# Editing a minibinder against the GTP-binding protein EngB

The target was the probable GTP-binding protein EngB from a Burkholderiales bacterium. The site lay across its helices and neighbouring loops, where hydrophobic side chains were flanked by charged and polar ones.

Target sequence: MTTHTNPPPPAQPATRASTDEKSTAAVATGWLHTAKFLTTAPQLHFLPALEVPEIAFVGRSNAGKSTCINILTQQKQLAFASKKPGRTQHINLFALGKQGITDAVLTDLPGYGYAAVPKADKIRWQQVMANYLVTRENLKGIVLMCDPRQGLTELDEILLDIIRPRVEEGLKFLIILTKADKLTRSEQAKILSITKLQAGGGEVMLFSATKRQGIEEVSKLLWQWAHPASEVPRAD

Starting binder, 74 residues: SKLERRVAYFLGKLVELARRKFASGEDDEDDPDTLSIEQALALLGSSASTTNSPSIQALYEEWAREIREQIRRR

All structures and outcomes here were computed, and none was checked by experiment.

Initially, the binder's first helix lay against target Ala130, Val134, Ile158 and Ile162. An acidic binder loop met target Arg60, Lys119 and Lys122, while the second helix reached target Ile123 and Gln127. Each trial was compared with the working design, meaning the best design up to that point.

## Trial 1: Phe10Trp + Pro32Thr

With Phe10Trp + Pro32Thr, the predicted interaction was weakened, so the starting design stayed. Binder Phe10 had nestled among target Met129, Ala130, Ile158 and Ile162, and binder Pro32 had shared a backbone hydrogen bond with target Gly113. Tryptophan may have been too bulky, or threonine may have loosened the loop, but the variant could not be placed reliably.

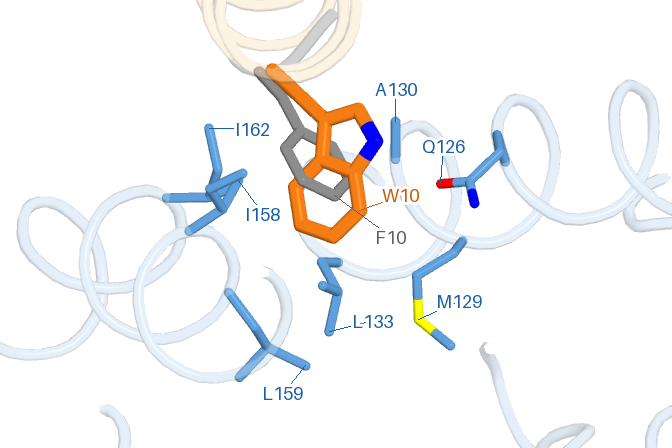
Phe10Trp near target Met129, Ala130, Ile158 and Ile162, with the old side chain gray, the new one orange and target residues blue. Here and below, any dashes link polar atoms that lie close in one sampled model; the text follows the consensus of the predictions, so the two can differ.

## Trial 2: Val15Leu + Ser47Val

Val15Leu + Ser47Val was a keeper, predicted to bind far better, and became the working design. Binder position 15 had no steady target contact before or after. Binder Ser47 had grazed target Gln127, whereas valine lightly brushed target Ala130, Asn131 and Val134.

The whole binder shifted: its Lys2 reached target Glu169, its Arg6 hydrogen-bonded to the backbone of target Val134, and its Val7 left target Ala130 and Asn131. The gain plausibly came from this reseating, though neither edit was tested alone.

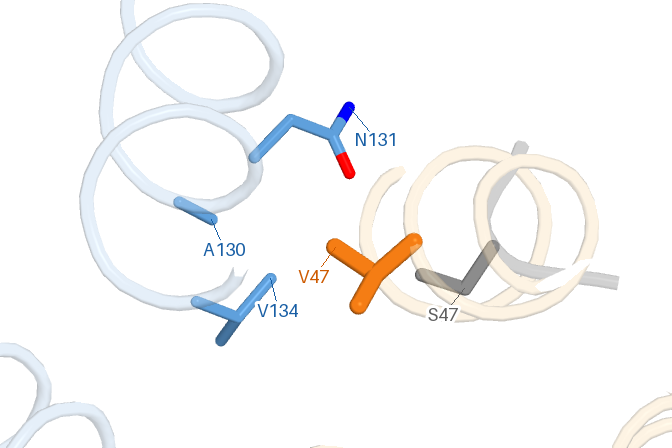
Ser47Val near target Ala130, Asn131 and Val134, with the old binder laid onto the new pose.

## Trial 3: Glu29Asp + Asp33Asn

For Glu29Asp + Asp33Asn, the computed affinity held about steady, and the edits were not kept. The shorter acid at binder position 29 retained the salt bridge to target Lys119. Binder Asn33 traded a salt bridge with target Arg60 for a hydrogen bond, perhaps offset by a new bridge from binder Arg6 to target Glu137.

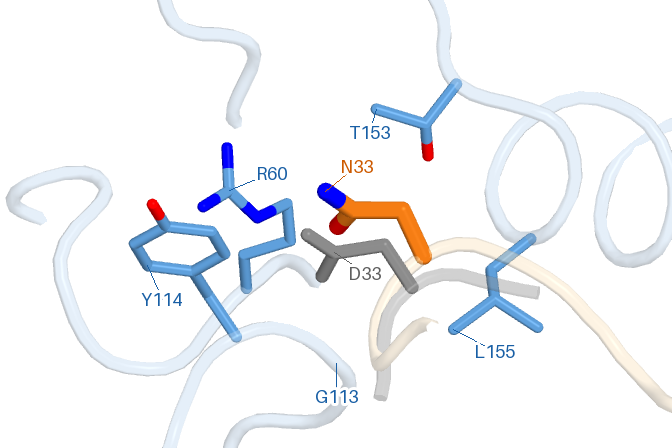
Asp33Asn beside target Arg60, Gly113 and Tyr114.

## Trial 4: Arg6Leu + Gln39His

Given Arg6Leu + Gln39His, the binder was expected to bind far worse, and the pair was dropped. Binder Arg6 had bonded to the target's Val134 backbone and formed a salt bridge with its Glu169, neither of which a leucine side chain can do. Binder Gln39 had hydrogen-bonded to target Lys122. No dependable arrangement emerged to show which change mattered.

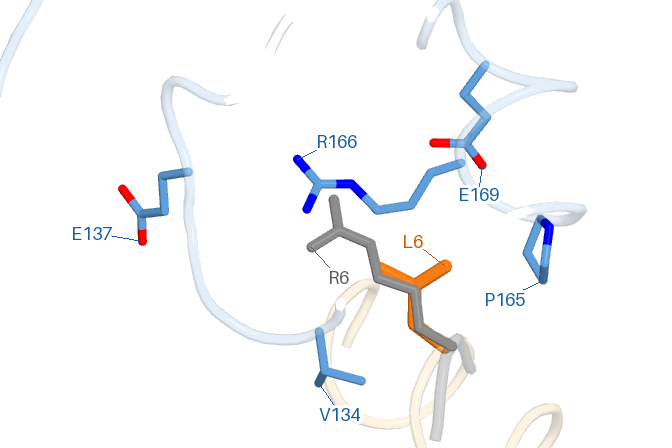
Arg6Leu near target Val134, Pro165, Arg166 and Glu169.

## Trial 5: Glu16Lys + Glu29Asp

In the Glu16Lys + Glu29Asp variant, the modelled interaction was roughly preserved, and the working design stood. Binder position 16 had no lasting target contact with either charge, which probably explained its tolerance. Binder Asp29 again kept the bridge to target Lys119.

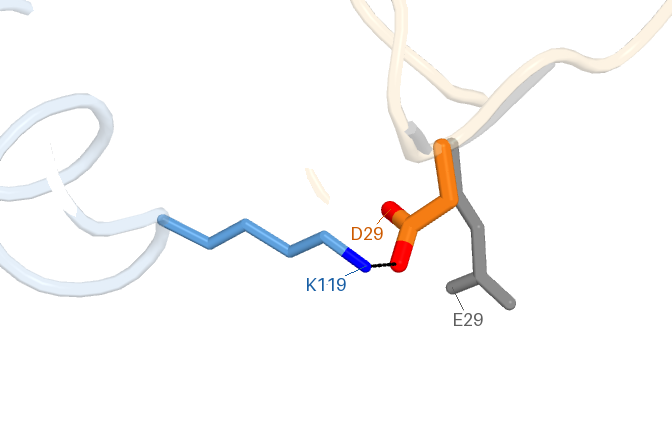
Glu29Asp beside target Lys119.

## Trial 6: Phe10Glu + Gln39Met + Val47Arg

Phe10Glu + Gln39Met + Val47Arg was one to drop, with far worse predicted binding. Binder Phe10 had rested on target Ile158 and Ile162, and binder Val47 near target Val134, so charges were probably unwelcome on these hydrophobic surfaces. Methionine also lacked the amide that binder Gln39 offered target Lys122. The variant's placement was too uncertain to confirm either explanation.

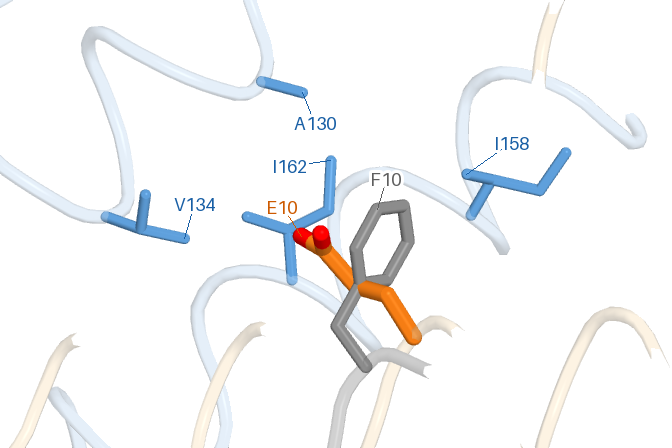
Phe10Glu near target Ile158 and Ile162, with the variant laid onto the earlier design's pose.

## Trial 7: Leu3Met + Thr34Ile

For Leu3Met + Thr34Ile, predicted affinity declined, and both edits were discarded. Binder Met3 touched target Val134 and Thr135 just as leucine had. Binder Ile34 stayed against target Glu154 but lost threonine's backbone hydrogen bond to target Lys122, suggesting that the new side chain altered the loop's shape.

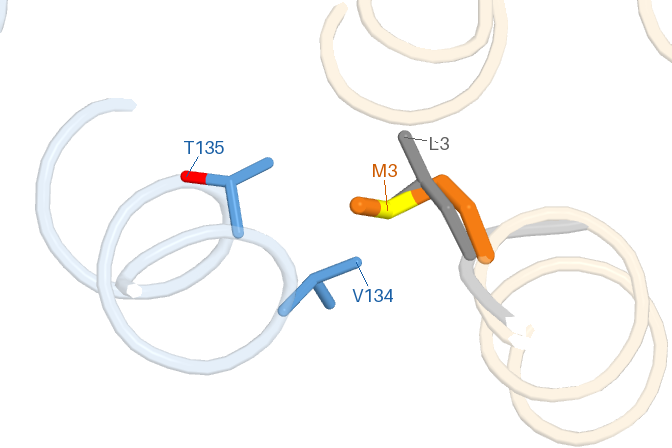
Leu3Met beside target Val134 and Thr135.

## Trial 8: Tyr9Phe + Glu29Ala + Thr34Leu

With Tyr9Phe + Glu29Ala + Thr34Leu, the binder was expected to bind worse, so nothing was kept. Binder Phe9 still lay against target Asp161, Arg164 and Pro165, and binder Leu34 preserved threonine's contacts. The clearest loss, and a possible cause, was the salt bridge to target Lys119, which binder Ala29 could not form.

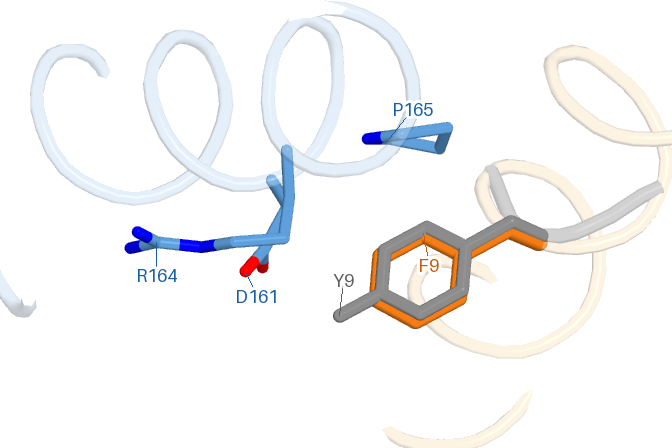
Tyr9Phe beside target Asp161, Arg164 and Pro165.

## Trial 9: Lys13Tyr + Thr34Val

In the Lys13Tyr + Thr34Val variant, the computed interaction was weakened, and the pair was set aside. Binder Lys13 had touched target Asp161; tyrosine hydrogen-bonded to it and also reached target Ile158 and Ile162. However, binder Val34 lost the backbone bond to target Lys122, and binder Phe10 moved from target Ile158 to Ala130. Local gains may have come at the expense of established contacts.

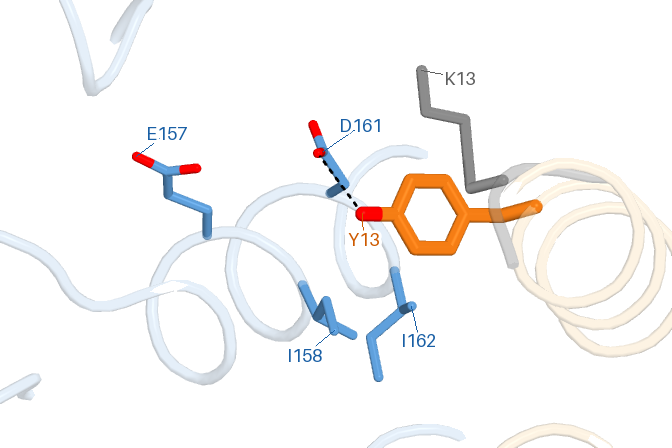
Lys13Tyr near target Ile158, Asp161 and Ile162.

## Trial 10: Leu17Trp + Pro32Gln + Ser46Asp

Leu17Trp + Pro32Gln + Ser46Asp was dropped, being predicted to bind worse. Binder Trp17 gained a hydrogen bond to target Glu154 but gave up leucine's hydrophobic contact with target Ile158. Binder Gln32 settled against target Ala115, and binder Asp46 kept serine's contacts. Binder Leu35 also lost its backbone bond to target Glu154, so the losses may have outweighed the additions.

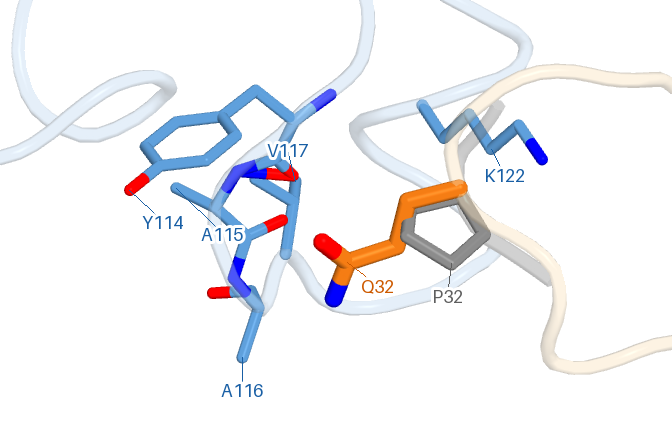
Pro32Gln near target Tyr114, Ala115 and Lys122.

## Trial 11: Asp31Arg + Pro32Trp

For Asp31Arg + Pro32Trp, modelled affinity fell, and the working design stayed. Where proline had only skimmed the surface, binder Trp32 leaned on target Arg60, Gly113 and Ala115. But binder position 31 lost its backbone bond to target Lys122, and binder Asp33 its bridge to target Arg60. Extra bulk and positive charge may have unsettled the loop on this basic patch.

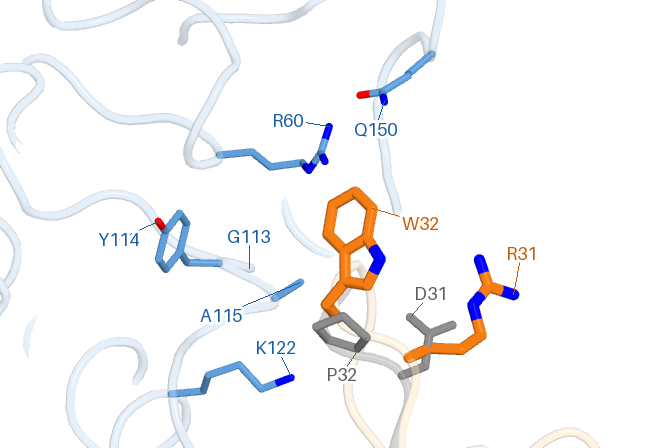
Asp31Arg + Pro32Trp near target Arg60, Gly113, Ala115 and Lys122.

## Trial 12: Pro32Asp + Thr34Val

Given Pro32Asp + Thr34Val, the binder was expected to bind less well, and neither edit was retained. Binder Asp32 replaced proline's glancing contact with target Lys122 with a salt bridge, while binder positions 31 and 34 lost their backbone bonds to that lysine. The new charge pair apparently did not compensate.

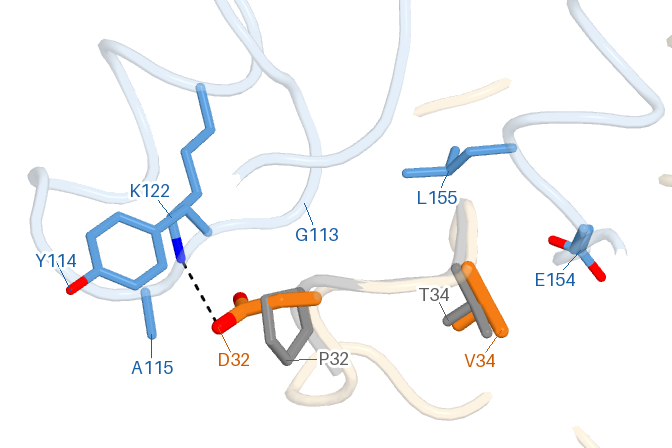
Pro32Asp + Thr34Val near target Gly113, Lys122 and Glu154.

## Trial 13: Glu29Asp + Thr50Val + Gln70Met

With Glu29Asp + Thr50Val + Gln70Met, the predicted interaction was strengthened, and all three edits entered the working design. Binder Val50, with a methyl in place of threonine's hydroxyl, kept contact with target Asn131 and added target Thr135. Binder Asp29 still bridged to target Lys119, while binder position 70, in the third helix, made no steady contact either way.

Glu29Asp had appeared in two neutral trials, making the other edits likelier contributors. Thr50Val offered the visible explanation, but it was not isolated.

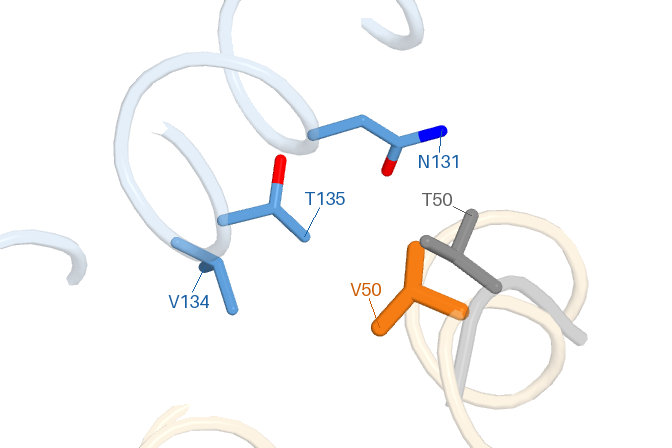
Thr50Val beside target Asn131, Val134 and Thr135.

## Trial 14: Lys2His + Arg6Gln + Asp33Tyr

Lys2His + Arg6Gln + Asp33Tyr was one to discard, with far weaker computed binding. Binder His2 scarcely reached target Glu169, which lysine had rested against. Binder Gln6 lost the salt bridge to that glutamate and switched its hydrogen bond from the backbone of target Val134 to that of Ile162. Binder Tyr33 touched target Arg60 without aspartate's salt bridge. Losing charge pairs at both ends of the site was probably costly.

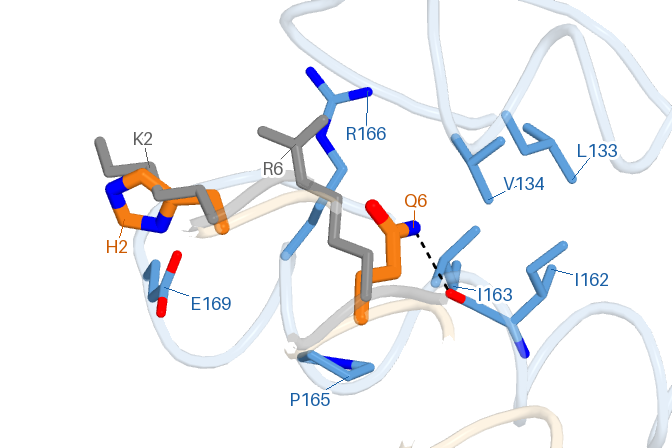
Lys2His + Arg6Gln near target Val134, Ile162 and Glu169.

## Trial 15: Lys13Arg + Asp31Trp + Leu43Asn

For Lys13Arg + Asp31Trp + Leu43Asn, predicted affinity declined sharply, and the edits were rejected. Binder Lys13 had touched target Asp161, binder Asp31 had bonded through its backbone to target Lys122, and binder Leu43 had covered target Gln127 and Ala130. Removing a loop acid and a hydrophobic contact may both have hurt, but there was no trustworthy complex to inspect.

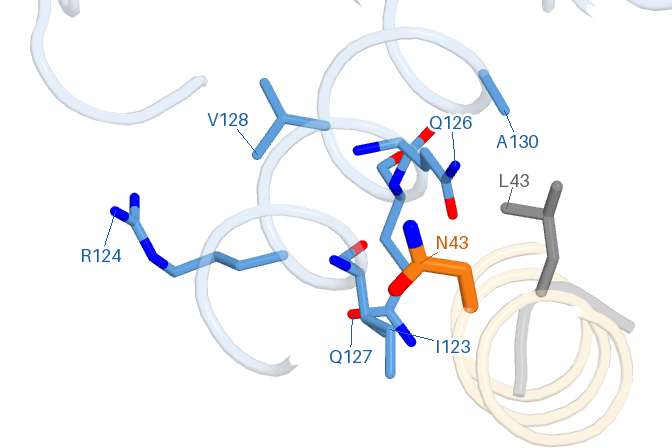
Leu43Asn near target Gln127 and Ala130, with the variant laid onto the earlier design's pose.

## Trial 16: Val7Ile + Pro32Asp + Thr34Asp

Given Val7Ile + Pro32Asp + Thr34Asp, the binder was expected to bind worse, so the working design stood. Binder Ile7 met target Val134 more fully than valine had, and binder Asp32 bridged to target Lys122. As in trial 12, binder positions 31 and 34 lost their backbone bonds to that lysine. Binder Asp34 also sat close to target Glu154, probably adding repulsion.

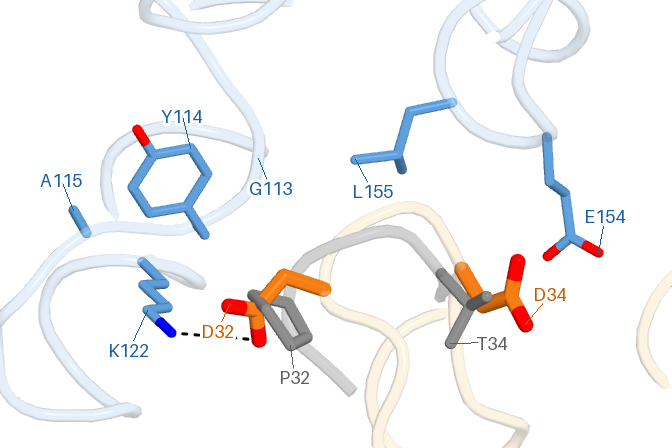
Pro32Asp + Thr34Asp near target Gly113, Lys122 and Glu154.

## Trial 17: Arg6Tyr + Gln39Trp

In the Arg6Tyr + Gln39Trp variant, the modelled interaction was weakened, and the pair was left out. Binder Trp39 extended glutamine's contact with target Ile123 to target Lys119 and Lys122. Binder Tyr6 hydrogen-bonded to target Glu169 but lacked arginine's salt bridge and its bond to the target's Val134 backbone, which may have mattered more.

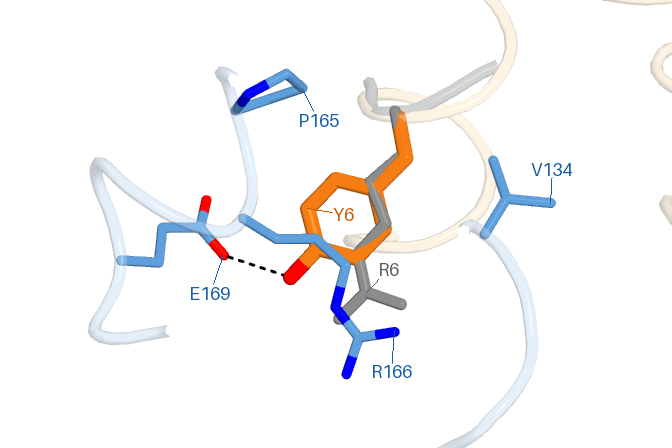
Arg6Tyr near target Val134, Pro165, Arg166 and Glu169.

## Trial 18: Thr34Tyr + Ser46Ile

Thr34Tyr + Ser46Ile was dropped, with far worse predicted binding. Binder Tyr34 kept the backbone bond to target Lys122 but left target Glu154. Binder Ile46 could not make serine's hydrogen bond to target Asn131. Binder Ala42 also lost its backbone bond to target Gln127, and binder Leu3 its contact with target Val134, suggesting that the larger side chains disturbed the wider fit.

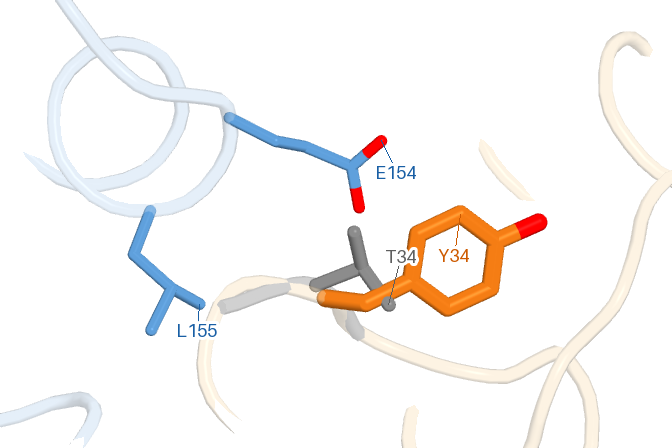
Thr34Tyr beside target Glu154 and Leu155.

## The final design and what EngB wanted from a binder

The best design came from trial 13, carried Val15Leu + Glu29Asp + Ser47Val + Thr50Val + Gln70Met, and was predicted to bind far better than the start, with a confidently modelled interface.

Final sequence: SKLERRVAYFLGKLLELARRKFASGEDDDDDPDTLSIEQALALLGSVASVTNSPSIQALYEEWAREIREMIRRR

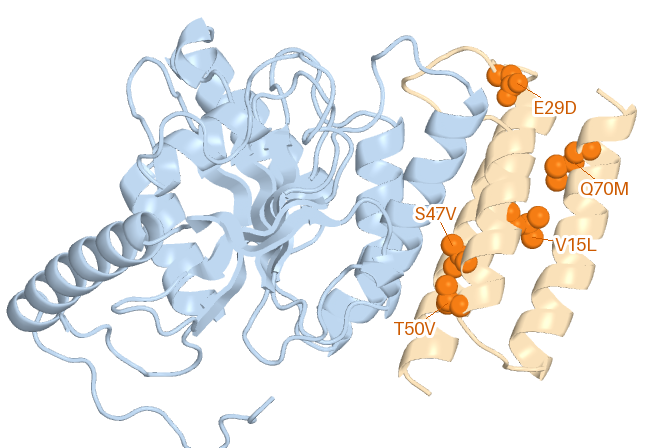
The final complex, with the target pale blue, the binder pale orange and side chains that differ from the start as orange spheres.

Edits always came in groups, so these preferences are inferences. On the binder's first helix, the predictions favored Arg6 for target Glu169 and the Val134 backbone, an aromatic ring at position 9 near target Pro165, and hydrophobic Leu3, Phe10 and Leu17 across target Val134, Ile158 and Ile162.

In the binder loop, they favored acids at positions 29 and 30 for target Lys119, and aspartate or asparagine at 33 for target Arg60. The backbones of binder Asp31 and Thr34 held target Lys122, and every variant replacing binder Pro32 or Thr34 fared worse. On the second helix, they favored hydrophobic Leu43, small polar Ser46 for target Asn131, and valines at 47 and 50.

The predictions argued against charges on the hydrophobic patch, bulky loop residues, an acid beside target Glu154, and new contacts bought at the cost of existing backbone hydrogen bonds.